The surface this nanobody covers on UPF0102 protein EDC57_2342, from Pseudomonadota, centers on strands that mix arginines with hydrophobic side chains, bordered by loops and parts of helices.

Target sequence: MRGGDAAGRGRMGEEAALAHLRGHGLRLIARNHRCRAGEIDLVMAEGEVVVFVEVRLRRRSDYGSALESVDARKQRRIAEAARHFLAGHPELARRPARFDVVAVEPSAGGLACRWIRDAFRC

Starting nanobody (VHH): EVQLVESGGGLVQAGGSLRLFCAASGFTSELTVIAWLRQAPGKRREWVADIFGDEDAQYADSVKDRFTISRDNAKNTVSLQMNSLKPEDTAIYFCARQAPGGSGSSSRRDDAYDYWGQGTQVTVSS

Co-folded model of the target and the binder:
Amino acid sequence: MRGGDAAGRGRMGEEAALAHLRGHGLRLIARNHRCRAGEIDLVMAEGEVVVFVEVRLRRRSDYGSALESVDARKQRRIAEAARHFLAGHPELARRPARFDVVAVEPSAGGLACRWIRDAFRC
Amino acid sequence: EVQLVESGGGLVQAGGSLRLFCAASGFTSELTVIAWLRQAPGKRREWVADIFGDEDAQYADSVKDRFTISRDNAKNTVSLQMNSLKPEDTAIYFCARQAPGGSGSSSRRDDAYDYWGQGTQVTVSS
Repeated sequence: MRGGDAAGRGRMGEEAALAHLRGHGLRLIARNHRCRAGEIDLVMAEGEVVVFVEVRLRRRSDYGSALESVDARKQRRIAEAARHFLAGHPELARRPARFDVVAVEPSAGGLACRWIRDAFRC
Repeated sequence: EVQLVESGGGLVQAGGSLRLFCAASGFTSELTVIAWLRQAPGKRREWVADIFGDEDAQYADSVKDRFTISRDNAKNTVSLQMNSLKPEDTAIYFCARQAPGGSGSSSRRDDAYDYWGQGTQVTVSS
């Protein structure tokens, strides 16, 4: 059963990020929201705050915060997908929102996560 | 006014099943954590399971794989399906709402909840 190796690795990275955020008390609202302009990997709640999360799979040779950065074009696509999501969820549209990044990398015994809160603004 | 009303408790033989219901009113329950906690005679109240939204459920290790928490959005009701019941599951079961604005990191203690139901008795005989 081979096919979607990149998709399979992406799903494992997304599951690791979700588990990490849940371990810090965040709760899942939605996953894999897509529209024509972009997509959101995870939508989470931290108390009353709606948190839009971009999950990045790090290569093991890469270090530093530059790998957790999201370029301006990707930021715009994520922001558009967030607006699309909120248009369909009026109760959430009234809440504060932010954009986070979770960098996921291979480590001994599995996957390790680095969570960057409030990683960018739109 | 916020209200939580439990129902569905009763007497059941070990190995049997029972389904509890928590009817919520006075708030948008899908935007907060609703939990089940239980208190056995002579014991402290313990967290059993909770749910946020439709799919974000968590369980205590002692009930994992036997209990399922779910939400019926049409009726603003949270339910707890309890299978393979054991005498150790005998307790008063409470439905509770997590206080608004909580971060969730210590959300399983009694002081994390601002509203409670009156409780429903579950008795599992051997």

Every structure and binding change here is computed, not measured. Numbering runs sequentially along each chain rather than by an antibody scheme.

At the start, the binder's CDR2 loop meets the target through D50, F52 and D56, all of which touch target R27, while L31 in CDR1 rests against target E91 and L92. Each variant is built on and compared with the parent, the best design so far.

## Variant 1: F52Y and D56I

Q: Weaker or stronger: the binder with F52Y and D56I?

A: Weaker, by prediction. In the parent, F52 lies against target R27, L28, I29 and A45, and D56 forms salt bridges with target R22 and R27. Tyrosine adds a hydroxyl in a largely hydrophobic spot, and isoleucine removes a charge. Either could hurt, and the variant cannot be placed reliably.

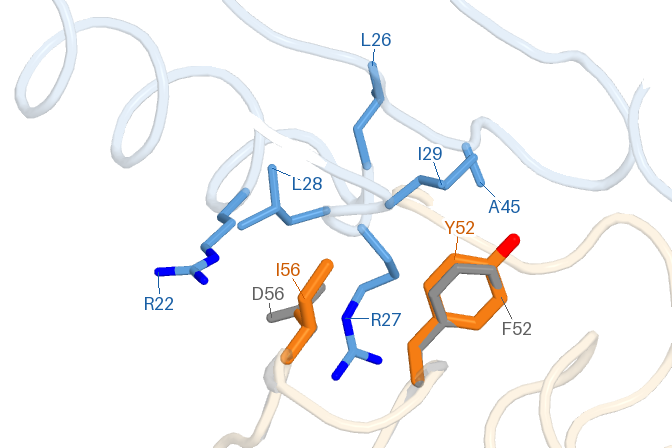
F52Y and D56I on the parent's pose near target R22, R27, I29 and A45, with old side chains gray, new ones orange and target residues blue. Dashes in these pictures mark polar contacts in a single prediction; the text goes by what most predictions agree on, which may be fewer bonds.

## Variant 2: D56W

Q: Assume D56W is introduced. Is binding predicted to drop?

A: Yes, it is predicted to drop. Besides its salt bridges, binder D56 makes backbone hydrogen bonds with target R27 and L28. The new contacts are uncertain, but bulky, neutral tryptophan cannot pair with arginines as a carboxylate does.

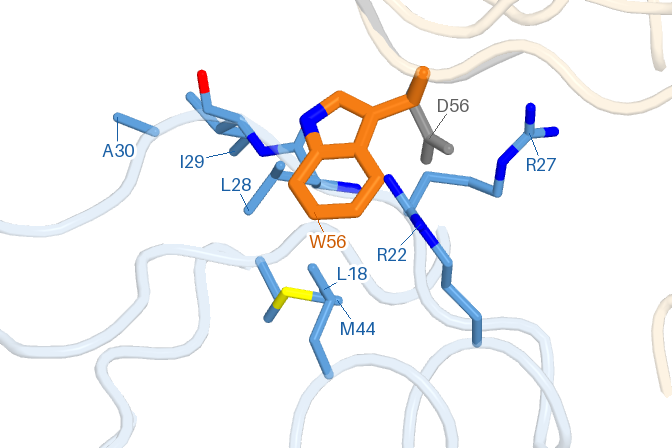
D56W on the parent's pose, near target R22, R27 and L28.

## Variant 3: A57K and G102N

Q: Is binding gained or reduced with A57K and G102N?

A: Reduced, in the model. Binder A57 only grazes target R27, as G102 in CDR3 does target G47. Lysine might be repelled by the target's arginines, but with paired mutations and no dependable structure, the cause stays open.

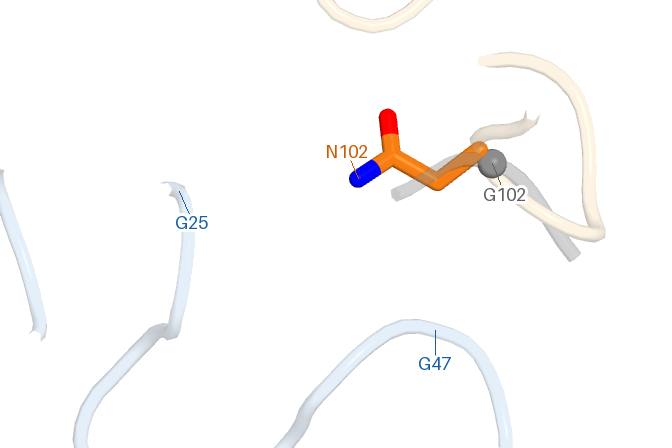
G102N on the parent's pose, near target G25 and G47.

## Variant 4: D56I and G101A

Q: Would D56I with G101A be a gain or a loss for binding?

A: A predicted loss. Isoleucine again removes the binder's charge beside target R22 and R27, while alanine adds a methyl where G101 skims target G47 and E48. No clear binding arrangement emerges, and the two effects cannot be separated.

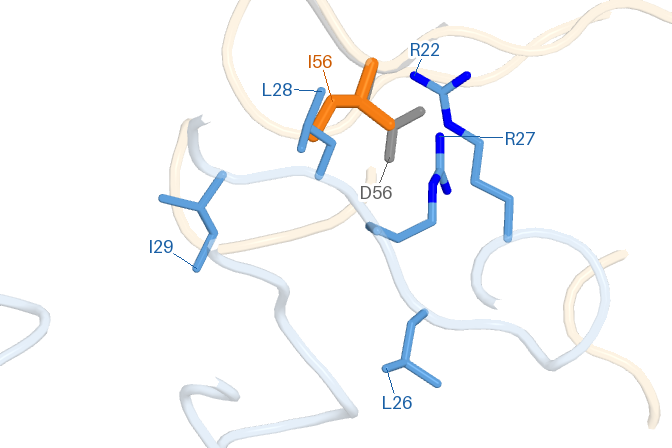
D56I on the parent's pose, near target R22, R27 and L28.

## Variant 5: V33E and I51W

Q: Would V33E with I51W count as affinity maturation?

A: No, the pair erodes predicted affinity. Binder V33 and I51 have only marginal contact with target R27. A new charge and a large ring might disturb the binder's own loop packing, though the modelled complex is too uncertain to tell.

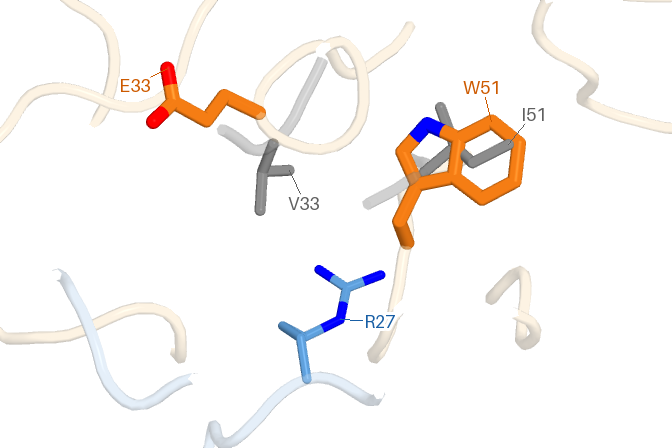
V33E and I51W on the parent's pose, near target R27.

## Variant 6: Q58R

Q: Is the binder weaker or stronger with Q58R?

A: Stronger, by prediction. Binder Q58 hardly reaches target R27, whereas R58 lies against it despite their shared positive charge. Nearby, binder E55 gains contact with target L28, and binder A57 gains a backbone hydrogen bond to target R22. Arginines can stack their flat ends, so a closer fit of CDR2 may outweigh the repulsion. Q58R is carried forward.

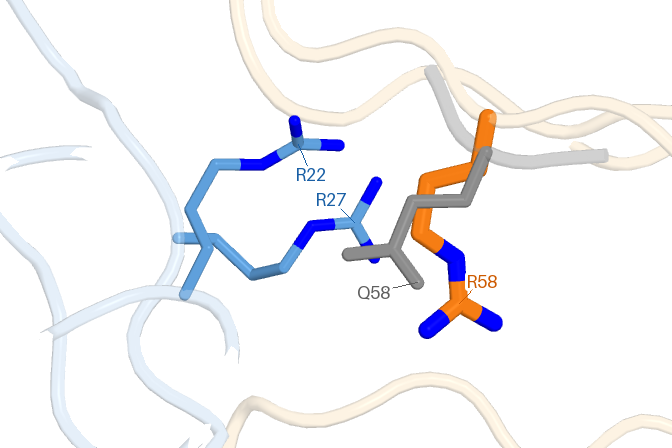
Q58R with target R22 and R27.

## Variant 7: L31Y and D56W

Q: Suppose L31Y and D56W are introduced. Is binding predicted to drop?

A: Yes, it is predicted to drop sharply. In this parent, L31 sits against target L92 and R95, and D56 still bridges target R22 and R27. The variant's placement is unresolved. D56W alone is unfavorable in variant 2, making it a likely contributor, while tyrosine's share is unknown.

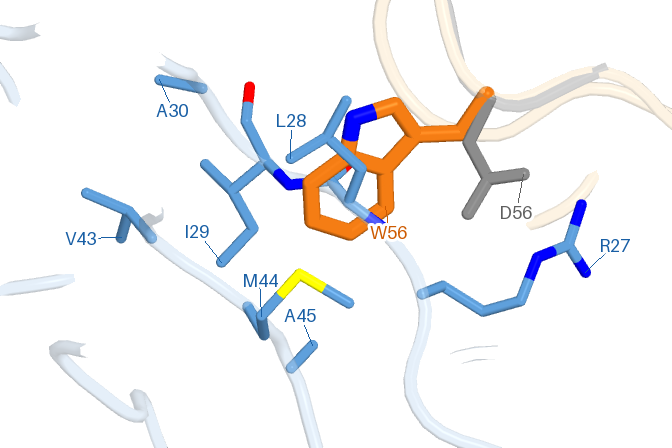
D56W on the parent's pose, near target R27, L28 and I29.

## Variant 8: G101Y and S103R

Q: Is binding gained or reduced with G101Y and S103R?

A: Greatly reduced, in the model. Binder G101 brushes target E48, and binder S103 brushes target G25 and G47. Much larger side chains could crowd this edge or reshape CDR3, but there is no trustworthy structure to show it.

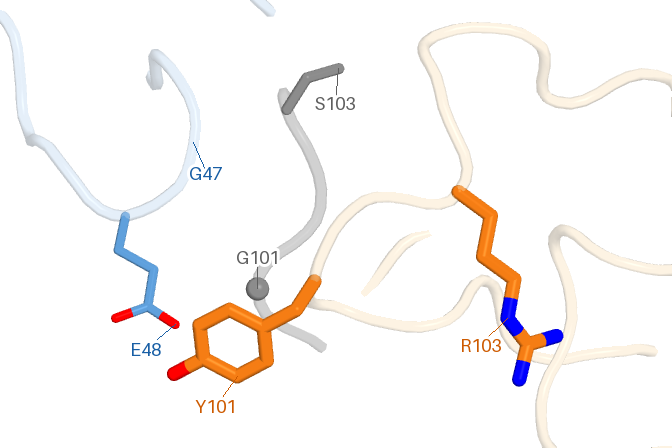
G101Y and S103R on the parent's pose, near target G47 and E48.

## Variant 9: L31F and G102L

Q: Would L31F with G102L be a gain or a loss?

A: A predicted gain. Where binder L31 touches target L92 and R95, F31 nestles against target I29, H89 and L92, a mostly hydrophobic patch suited to an aromatic ring. Binder position 102 has no steady target contact before or after. The contacts point toward phenylalanine, but neither mutation is tested alone. Both join the parent.

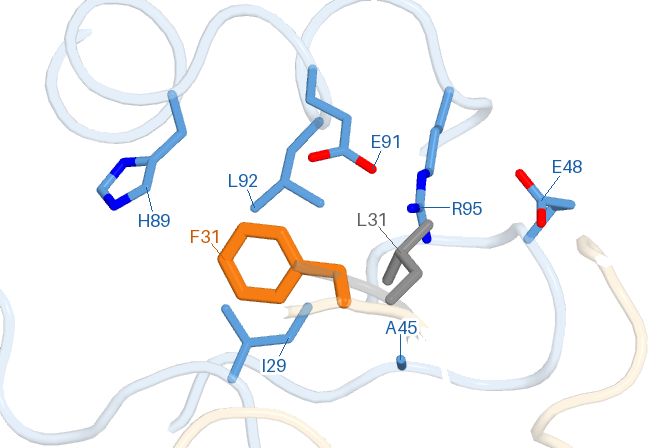
L31F with target I29, H89, L92 and R95.

## Variant 10: G101L

Q: Would G101L be considered an affinity-maturing change?

A: No, it severely erodes predicted affinity. Binder G101 passes lightly over target G47 and E48, and with leucine the model finds no convincing fit. All the replacements tried here occur in poorer variants, suggesting that the loop needs glycine's small size or backbone freedom.

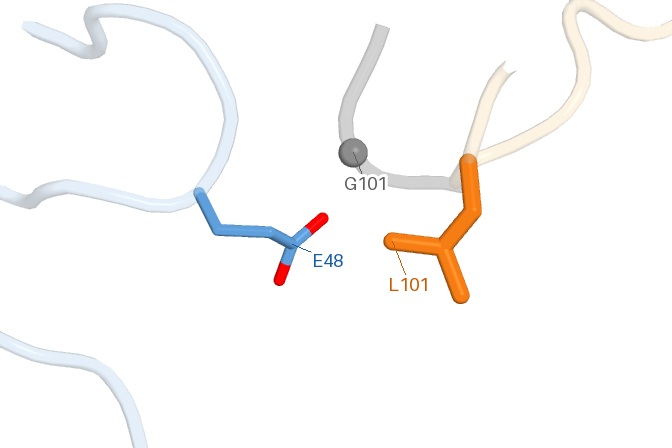
G101L on the parent's pose, near target E48.

## Variant 11: P100R

Q: Weaker or stronger: the binder with P100R?

A: Neither, as predicted binding stays about the same. Binder P100 scarcely meets target E48, while R100 lies against it and forms a salt bridge. The arginine also approaches target R95, so repulsion, or the loss of proline's rigidity, may cancel the benefit. The parent keeps P100.

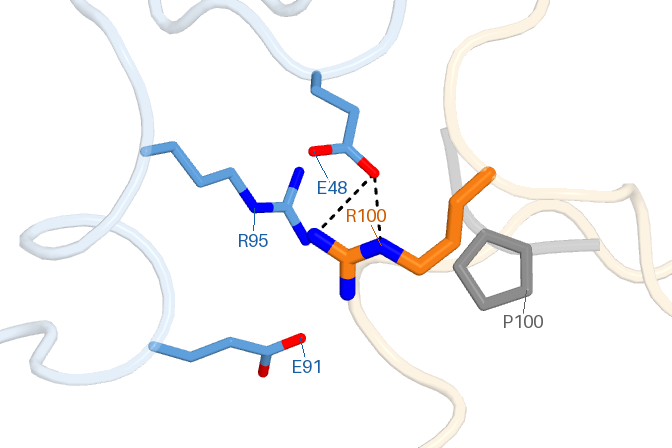
P100R with target E48, E91 and R95.

## Variant 12: G104L

Q: Assume G104L is introduced. Is binding predicted to drop?

A: Yes, a drop is predicted. Binder G104 has a glancing contact with target G25, and L104 an equally faint one with target R27. These contacts do not explain the loss, though CDR3 may need flexibility here.

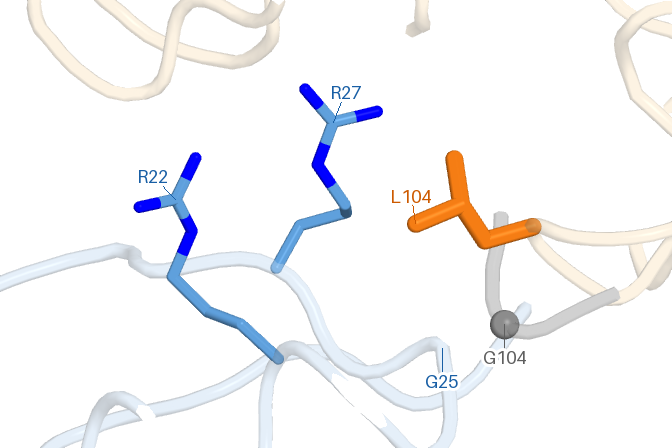
G104L with the parent laid onto the variant's pose, near target R22, G25 and R27.

## Variant 13: R58E

Q: Is binding gained or reduced with R58E?

A: Reduced by a wide margin, the model predicts. Binder R58 leans on target R27, so an opposite charge looks attractive, yet the variant has no well-defined position on the target. Perhaps arginine's shape matters most, or glutamate sits poorly in the already acidic CDR2.

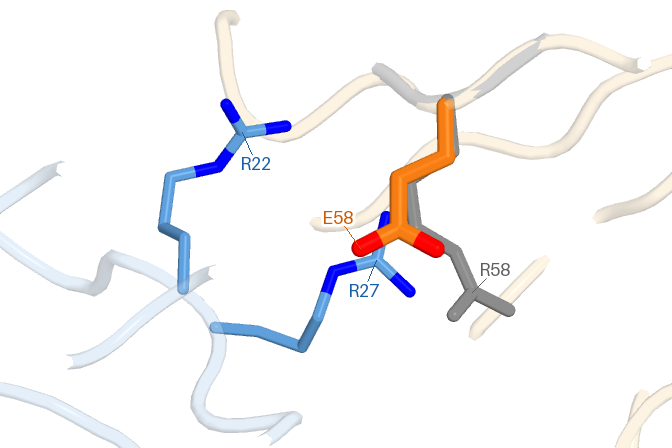
R58E on the parent's pose, near target R22 and R27.

## Variant 14: A57D and P100R

Q: Would A57D with P100R be a gain or a loss?

A: A predicted gain. Binder D57 keeps alanine's backbone hydrogen bond to target R22, and binder R100 again pairs with target E48, close to target R95. Binder E55 also gains a salt bridge to target R31. Since P100R alone changes little, A57D appears to make the difference, by itself or together with R100, perhaps because an acid suits this arginine-rich surface. Both are carried forward.

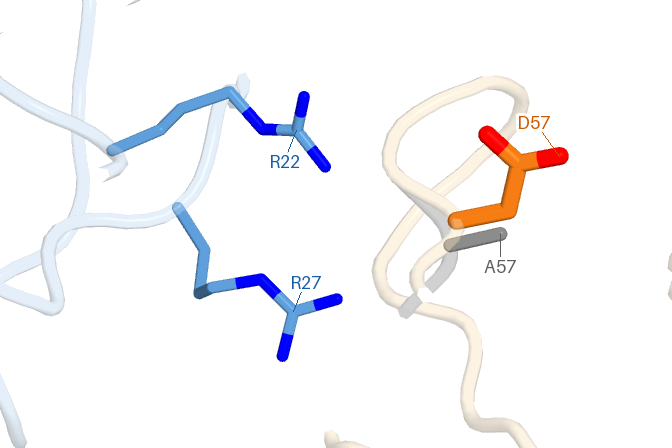
A57D with target R22 and R27.

## Variant 15: E55D and R58E

Q: Would E55D with R58E mature affinity?

A: No, predicted affinity falls steeply. Binder E55 touches target L28 and reaches target R31, a span the shorter aspartate might miss. However, R58E alone causes a large loss in variant 13, and without a credible complex, E55D cannot be judged separately.

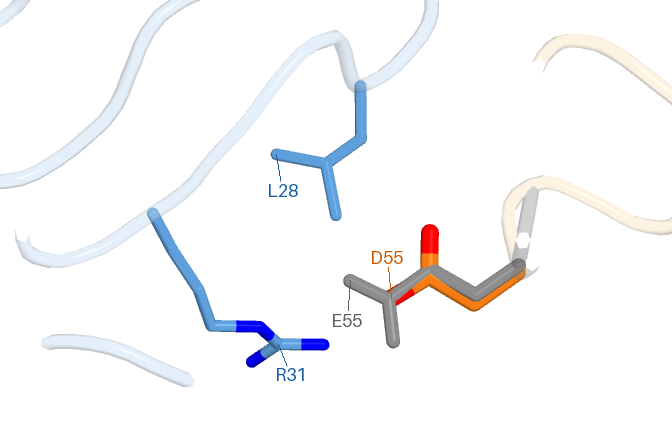
E55D on the parent's pose, near target L28 and R31.

## Variant 16: D56Q

Q: Is the binder weaker or stronger with D56Q?

A: Far weaker, by prediction. Binder D56 ties together target R22, R27 and L28. Glutamine can hydrogen bond, but it is longer and cannot form salt bridges, which may explain why the variant finds no settled fit.

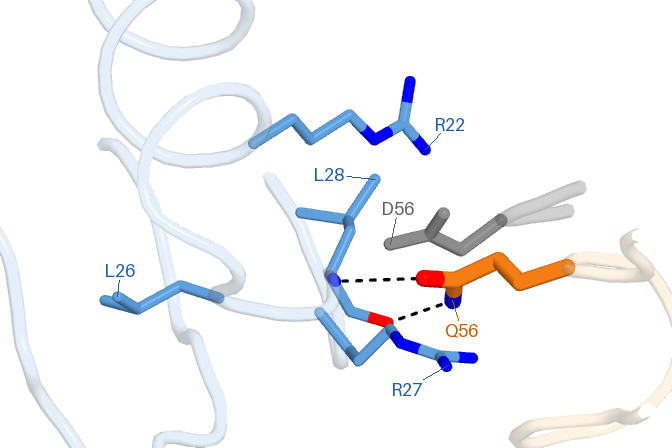
D56Q on the parent's pose, near target R22, R27 and L28.

## Variant 17: D56T

Q: Suppose D56T is introduced. Is binding predicted to drop?

A: Yes, a large drop is predicted. Threonine is polar and near aspartate's size, but offers no charge to target R22 and R27. Its contacts cannot be assigned, though lost charge is the common thread among all the replacements of binder D56.

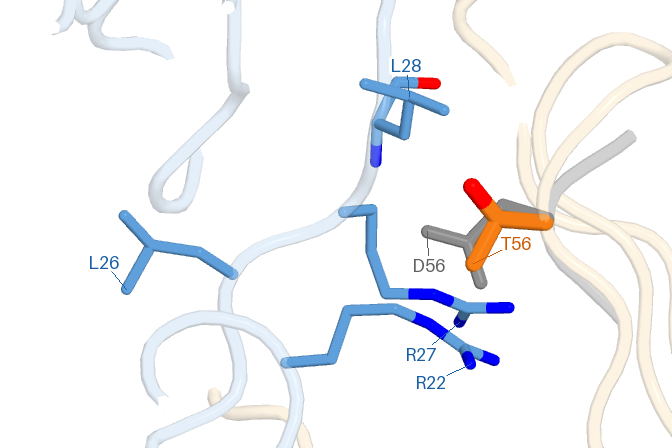
D56T on the parent's pose, near target R22, R27 and L28.

## What this target wants

The best design is variant 14, carrying L31F, A57D, Q58R, P100R and G102L. Its predicted binding is far better than the starting design's, and its interface is modelled with moderate confidence.

Final sequence: EVQLVESGGGLVQAGGSLRLFCAASGFTSEFTVIAWLRQAPGKRREWVADIFGDEDDRYADSVKDRFTISRDNAKNTVSLQMNSLKPEDTAIYFCARQARGLSGSSSRRDDAYDYWGQGTQVTVSS

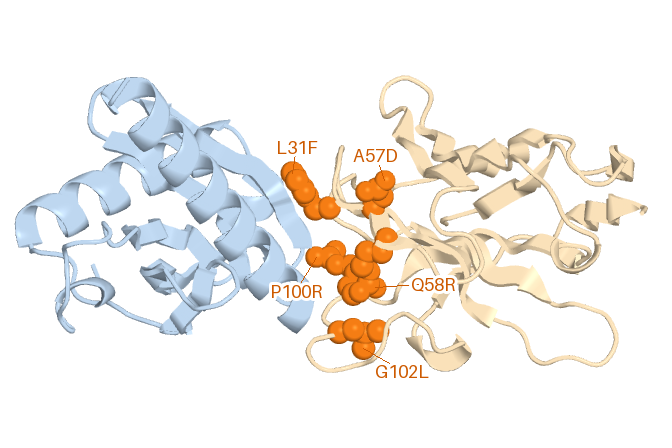
The final complex, with the target pale blue, the binder pale orange and side chains that differ from the start as orange spheres.

The predictions favor a largely acidic CDR2 facing the target's arginines. Binder D56 has the clearest support, bridging target R22 and R27, while binder D50 pairs with target R27, binder E55 pairs with target R31, and binder D57 makes a backbone hydrogen bond to target R22. Binder position 58 is the exception, where arginine against target R27 fares better than glutamine and far better than glutamate.

Phenylalanines cover the hydrophobic ground in the best design, with binder F52 on the strands and binder F31 against target I29, H89 and L92. At the edges, binder S29 hydrogen bonds to target E91, and binder R100 and G101 engage target E48.

The predictions argue against a neutral residue at binder position 56, glutamate at 58, and bulky side chains in place of the glycines at 101 and 104.